# Side-chain replacements in a minibinder for a ribbon-helix-helix protein

The target is a ribbon-helix-helix domain-containing protein from Alphaproteobacteria.

Target sequence: MTLSLVSRNVVISGQRTSFRLEPEMWSALDHICEEEHTNLHTLCTWISDYKPRSNRTSAIRAFIVAYLRAQLDGKKSSQHGPNCPCHKQDDMSEELCTILTH

Starting binder: MLKEYVRRYRSILIEMLKISISNPNISPYAREFGEQLLSIAEQIEEATKRRLRLLFEMQEIVKALMRFYGEDPELFEKYSKELEEIKKAAQ

Predicted starting complex, target first:
Amino acid sequence: MTLSLVSRNVVISGQRTSFRLEPEMWSALDHICEEEHTNLHTLCTWISDYKPRSNRTSAIRAFIVAYLRAQLDGKKSSQHGPNCPCHKQDDMSEELCTILTH
Amino acid sequence: MLKEYVRRYRSILIEMLKISISNPNISPYAREFGEQLLSIAEQIEEATKRRLRLLFEMQEIVKALMRFYGEDPELFEKYSKELEEIKKAAQ
Repeated sequence: MTLSLVSRNVVISGQRTSFRLEPEMWSALDHICEEEHTNLHTLCTWISDYKPRSNRTSAIRAFIVAYLRAQLDGKKSSQHGPNCPCHKQDDMSEELCTILTH
Repeated sequence: MLKEYVRRYRSILIEMLKISISNPNISPYAREFGEQLLSIAEQIEEATKRRLRLLFEMQEIVKALMRFYGEDPELFEKYSKELEEIKKAAQ
């Protein structure tokens, strides 16, 4: 049986959209949502808002690798000013904020 | 105990990744992704709770890769069970 891209509907900033990712990428997003105590729609909205790219699929793949590499490098002490997303988003952790803003 | 858990978990994930990326039919995207995961796992040299947590976060992704690109269902099941046992013991 041949593996293929999986299409899922995601609500991004109130707009319904869909895109296709490899099954392992969907698995990675689901597990990040569990670890960050969030959901797919919220996470994808954050990726779209703070890591805009011309190709949303590319942005998501880059985010997954960046998330895992940040876990490898350990928590870095970041100065989060009053305009930092982690001060504006109730559910966004400081670690996730660092990944999304850099 | 922590040292043993990190060493065993890391070794299993590395083997599963190597099997997956060695599949000649793996897509270029999946191979690149698997190689990046392998690089991350190989850099886990310290036995800390943070490193063990990172290995736990990686496991479902690595299992998904091996499920799609591994060609040895018995080995997949063996590794999956061993990973689960280590995770339970480490709690």

All structures and changes in binding described here are computed predictions, not measurements.

## Helices 2 and 3 against the target

The first candidate puts aspartate in place of Tyr29 on the binder's helix 2 and leucine in place of Glu57 on helix 3. Predicted binding is greatly improved, and both replacements enter the running best. Glu57 lay near the target's like-charged Glu35, whereas leucine nestles among target Ala28, His31, Ile32, Tyr67 and Leu68. Asp29 grazes target Ser58 and Arg61, where tyrosine had no stable partner. Relief of charge repulsion plausibly helps, but neither replacement can be credited alone.

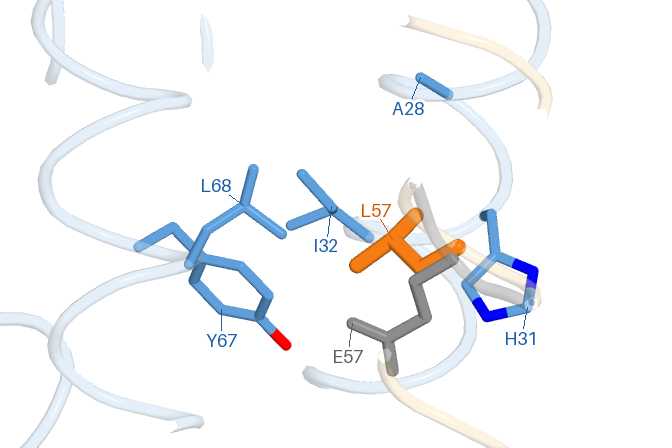
Leucine (orange) in place of Glu57 (gray, overlaid on the new pose), with target Ala28, His31, Ile32, Tyr67 and Leu68 (blue). Here and below, any dashes link polar atoms that lie close in one sampled model; the text counts only contacts that most of the models share.

With leucine in place of Arg50 and asparagine in place of Arg67, both on helix 3, the binder is less likely to bind, by the model. Position 50 loses a hydrogen bond to the backbone of target Gln71, and position 67 trades a salt bridge with target Glu24 for a faint contact with target Met1. Either loss could be responsible.

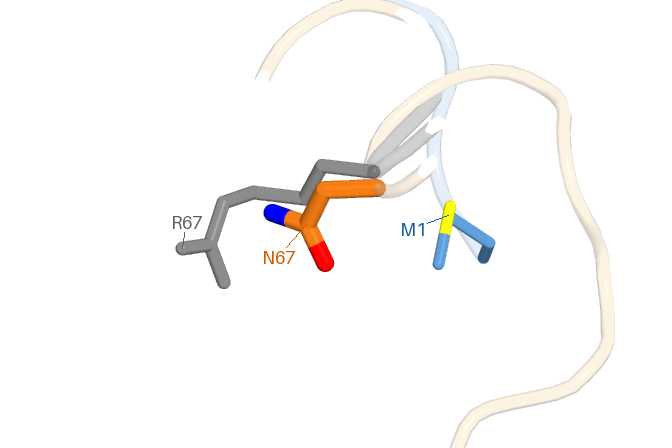
Asparagine in place of Arg67, with target Met1 and the old binder overlaid on the new pose.

Glutamate in place of Leu54, together with arginine in place of Ala64, reduces predicted binding. On helix 3, Leu54 lay against target Gln71 and Leu72, while glutamate meets Leu68 and Gln71. Arg64 forms a salt bridge with target Glu24 but gives up alanine's fit against Glu22 and Met25. The new bridge apparently cannot offset placing charge or bulk on partly nonpolar surfaces.

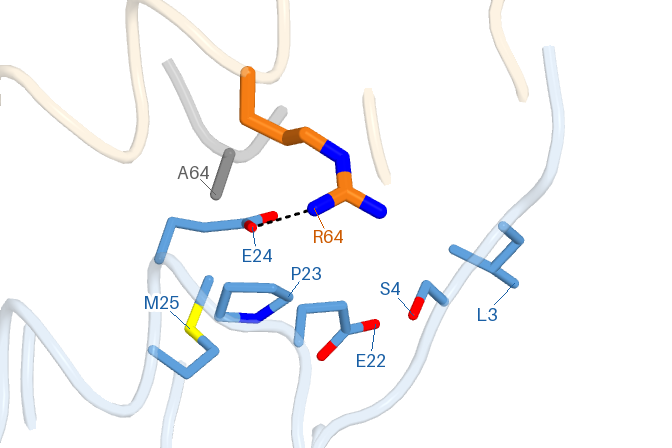
Arginine in place of Ala64, with target Leu3, Ser4, Glu22, Pro23, Glu24 and Met25.

Tryptophan in place of Met58, on helix 3, sharply reduces predicted binding. Methionine rests against target Leu68, which tryptophan only skims. A flexible chain probably fits here in a way that a broad, rigid ring cannot.

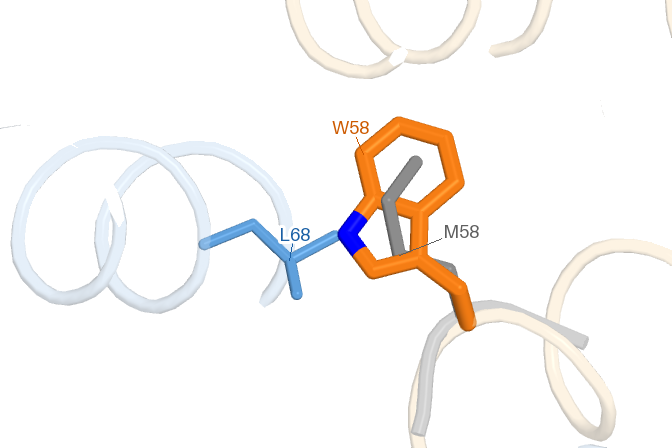
Tryptophan in place of Met58, with target Leu68.

Valine in place of Ile40, on helix 2, leaves predicted binding essentially unchanged and is not adopted. The shorter side chain keeps contact with target Arg69 but no longer reaches Leu68, suggesting that this reach is dispensable.

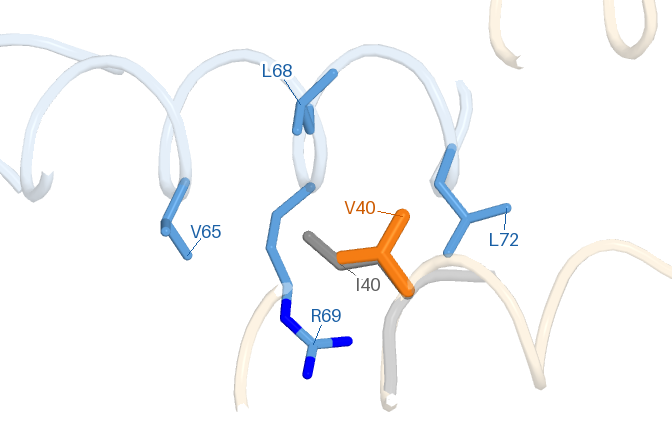
Valine in place of Ile40, with target Val65, Leu68, Arg69 and Leu72.

## The end of helix 3 and the periphery

Serine in place of Phe68, late in helix 3, makes the candidate more likely to bind, by the model, and joins the running best. Phenylalanine leaned on target Leu5 and Glu22, whereas serine hydrogen-bonds to Glu22; a small hydroxyl seems better suited to this acidic loop residue. Elsewhere, binder Asp29 gains a hydrogen bond to target Ser58, and binder Ile61 and Arg67 reach target Leu68 and Ser4, respectively.

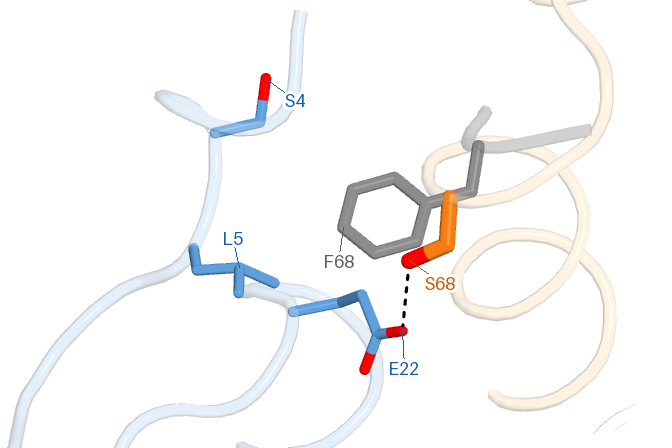
Serine in place of Phe68, with target Ser4, Leu5 and Glu22.

The next candidate carries asparagine in place of Ile44, in a loop, and tyrosine in place of Lys63, on helix 3. Predicted binding is reduced. Asn44 engages target Leu72 more closely than isoleucine did, and Tyr63 still meets target Glu24, though without lysine's complementary charge. That may matter, as may the lost hydrogen bond between binder Asp29 and target Ser58.

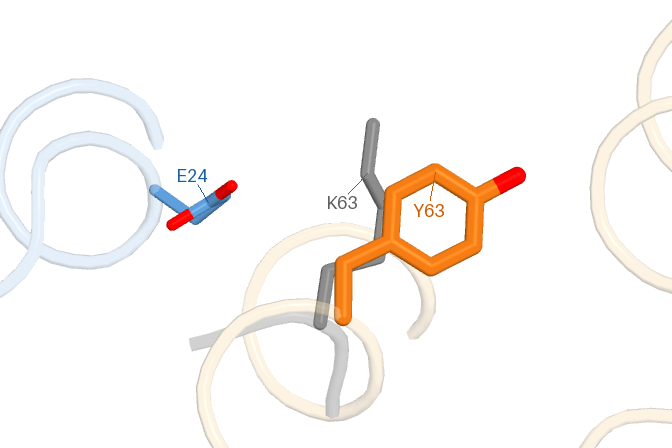
Tyrosine in place of Lys63, with target Glu24.

With tyrosine in place of Glu60, on helix 3, predicted binding is about the same, and the running best stands. Contact moves from target Glu24 to Ser27 and Ala28, perhaps balancing the loss of binder Asp29's hydrogen bond.

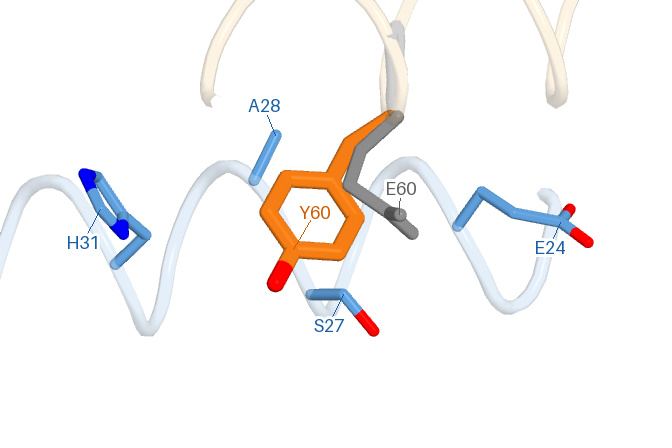
Tyrosine in place of Glu60, with target Glu24, Ser27, Ala28 and His31.

Serine in place of the binder's Met1 makes no appreciable difference to predicted binding and is not kept. Neither residue at this terminus holds a lasting contact with the target.

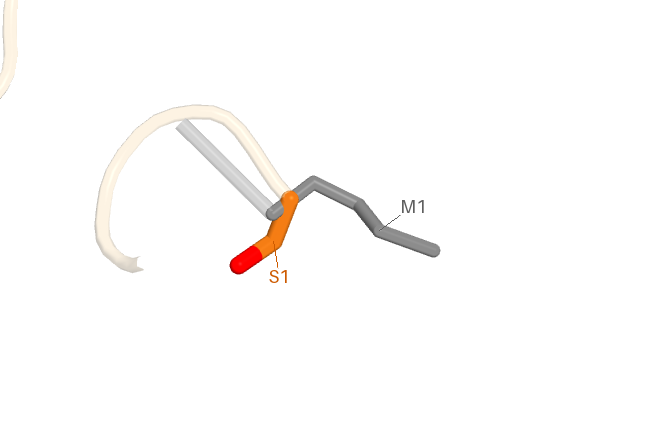
Serine in place of Met1, with no target residue near enough to draw.

Lysine in place of Arg67 leaves the binder far less likely to bind, by the model. Lysine preserves the salt bridge to target Glu24 but lacks arginine's close fit against target Ser4, Pro23 and Glu24. Binder Glu60 and Lys63 also lose hold of Glu24. Positive charge alone thus appears insufficient, and arginine's flat guanidinium group probably supplies a needed surface.

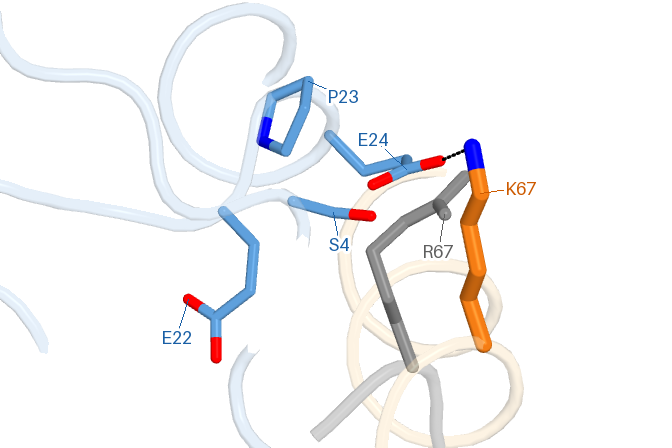
Lysine in place of Arg67, with target Ser4, Glu22, Pro23 and Glu24.

## The central helical face and its flanks

Glutamate in place of Ile61, midway along helix 3, leaves predicted binding unchanged and is not carried forward. It retains contact with target Ala28 and Ile64 while losing Leu68. A charge among nonpolar groups is usually costly, but a new hydrogen bond from binder Gln36 to target Arg69 may compensate.

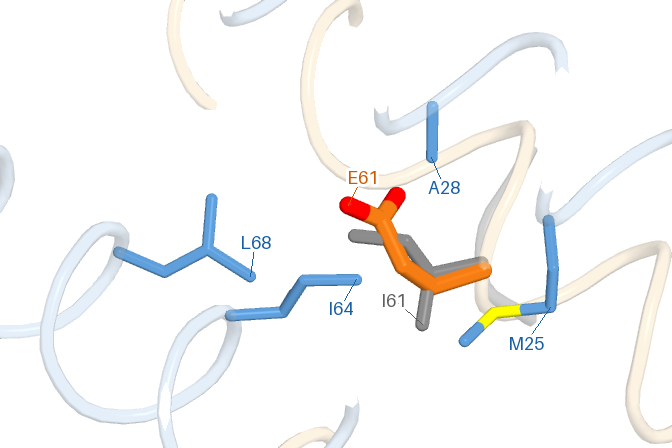
Glutamate in place of Ile61, with target Met25, Ala28, Ile64 and Leu68.

Arginine in place of Ile44 is next paired with glutamine in place of Arg67, and predicted binding falls steeply. Neither new side chain settles on the target, so position 44's light touch on target Leu72 disappears along with all of Arg67's contacts, and the binder shifts. Given the lysine result, losing Arg67 is the likelier cause, although the pair does not isolate it.

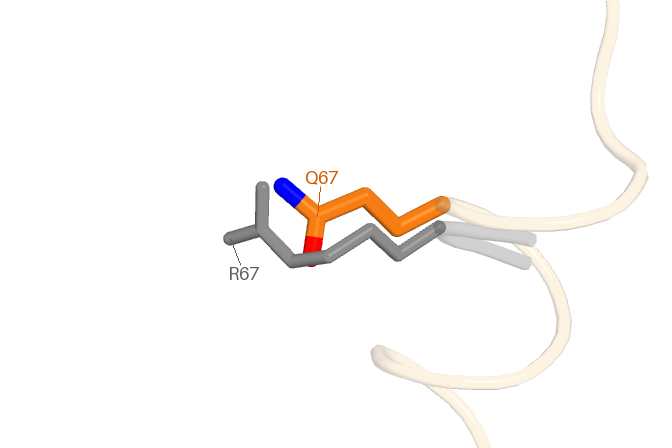
Glutamine in place of Arg67, with the old binder overlaid on the new pose and no target residue near enough to draw.

Lysine in place of Glu60 is about as likely to bind, by the model, so glutamate stays. Lysine leaves target Glu24 to lie against Ser27 and Ala28, hydrogen-bonding to the serine. The position seems tolerant of either charge.

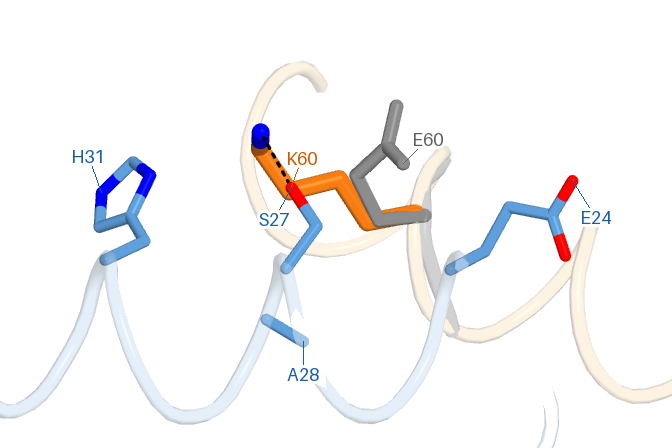
Lysine in place of Glu60, with target Glu24, Ser27, Ala28 and His31.

On helix 2, serine in place of Leu37 and asparagine in place of Ile40 greatly reduce predicted binding. Leu37 brushed target Leu68, and Ile40 covered target Leu68 and Arg69. The model cannot place this candidate reliably, so its contacts are unknown. Two polar side chains may weaken the nonpolar face or the binder's own fold.

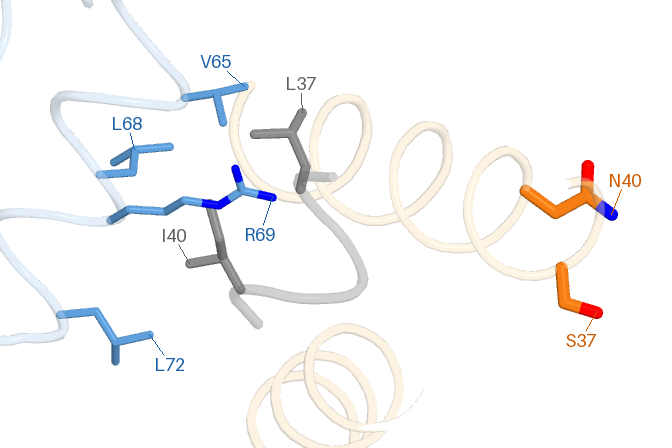
Serine in place of Leu37 and asparagine in place of Ile40, overlaid on the earlier pose, with target Val65, Leu68, Arg69 and Leu72.

A candidate with tryptophan in place of Asp29 and arginine in place of Ala64 is much less likely to bind, by the model. Aspartate's hydrogen bond to target Ser58 and salt bridge with Arg61 give way to a ring lying against target Glu22, Met25 and Arg61 and hydrogen-bonding to Glu22. Arg64 meets target Pro23 and Glu24, losing alanine's contacts with Glu22 and Met25. The binder moves, perhaps displaced by the added bulk.

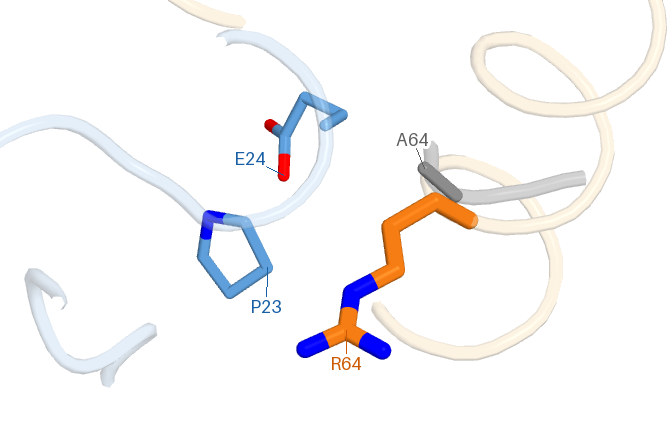
Arginine in place of Ala64, with target Pro23 and Glu24 and the old binder overlaid on the new pose.

Methionine in place of Phe76, on helix 4, leaves predicted binding level and the running best as it is. Both residues make only glancing contact with target Glu24, so little seems at stake.

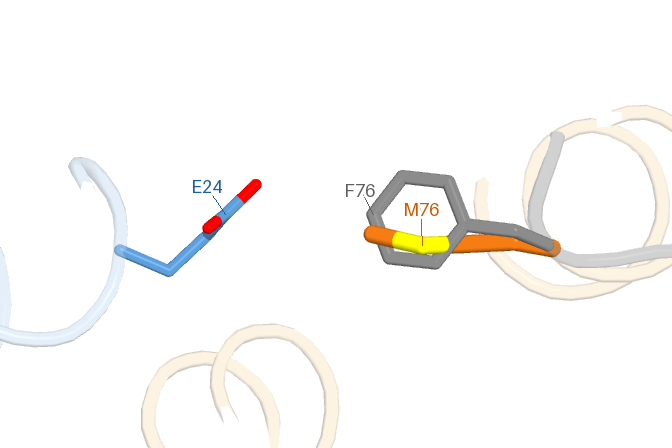
Methionine in place of Phe76, with target Glu24.

With proline in place of Leu57, predicted binding is about unchanged, and leucine is retained. Proline keeps contact with target His31 and Ile32 but loses Ala28, Tyr67 and Leu68, and it ordinarily strains a helix. New contacts, including a salt bridge from binder Arg50 to target Glu95, may compensate. Avoiding glutamate here may also matter more than leucine's particular fit.

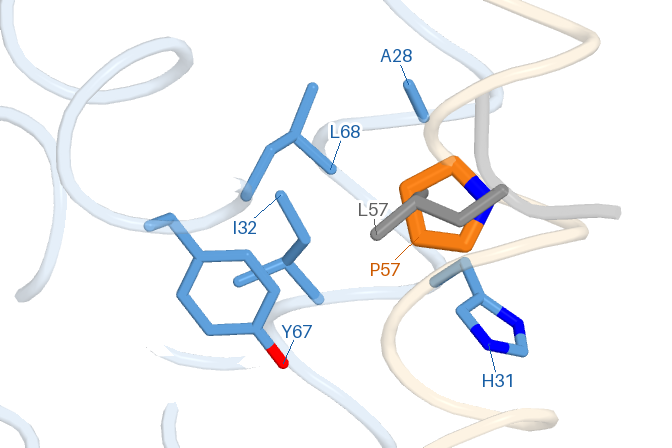
Proline in place of Leu57, with target Ala28, His31, Ile32, Tyr67 and Leu68.

Glycine in place of Arg51 and phenylalanine in place of Met66, both on helix 3, have no clear effect on predicted binding and are not kept. Glycine gives up arginine's contact with target Leu72 and its hydrogen bond to that residue's backbone, while position 66 engages the target in neither form. Arg51's contacts therefore appear expendable.

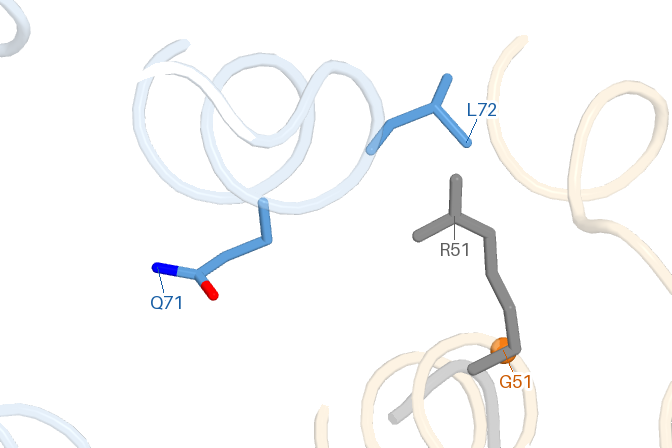
Glycine in place of Arg51, with target Gln71 and Leu72.

## The interface as a whole

The best design overall carries Asp29, Leu57 and Ser68. Its modelled interface is confident, and its predicted binding is greatly improved over the start.

Final sequence: MLKEYVRRYRSILIEMLKISISNPNISPDAREFGEQLLSIAEQIEEATKRRLRLLFLMQEIVKALMRSYGEDPELFEKYSKELEEIKKAAQ

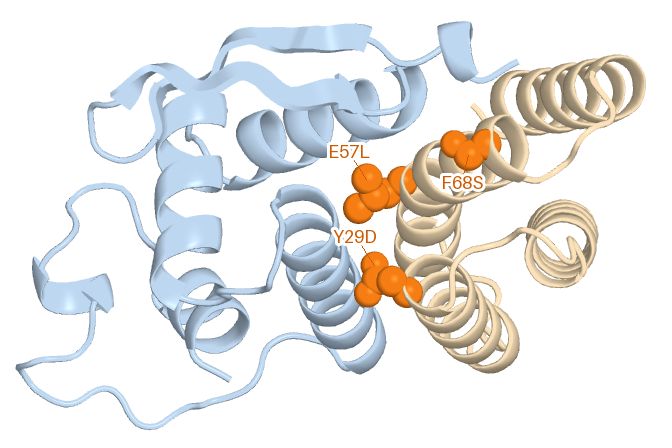
The final complex, with the target pale blue, the binder pale orange and side chains that differ from the start as orange spheres.

The predictions favor a largely nonpolar centre, with binder Phe33, Ile40, Leu54, Leu57, Met58 and Ile61 facing the target's helices. Within it, position 58 prefers methionine to tryptophan, while valine at 40, proline at 57 and glutamate at 61 are each tolerated. Around it, they favor matched polar groups: arginine at 67 against target Ser4, Pro23 and Glu24, serine at 68 beside target Glu22, and probably aspartate at 29 near target Ser58 and Arg61.

They disfavor replacing Arg67, even with lysine. On the weaker evidence of paired replacements, they also disfavor glutamate at 54 or 57, arginine in place of the small Ala64, and polar side chains at both 37 and 40.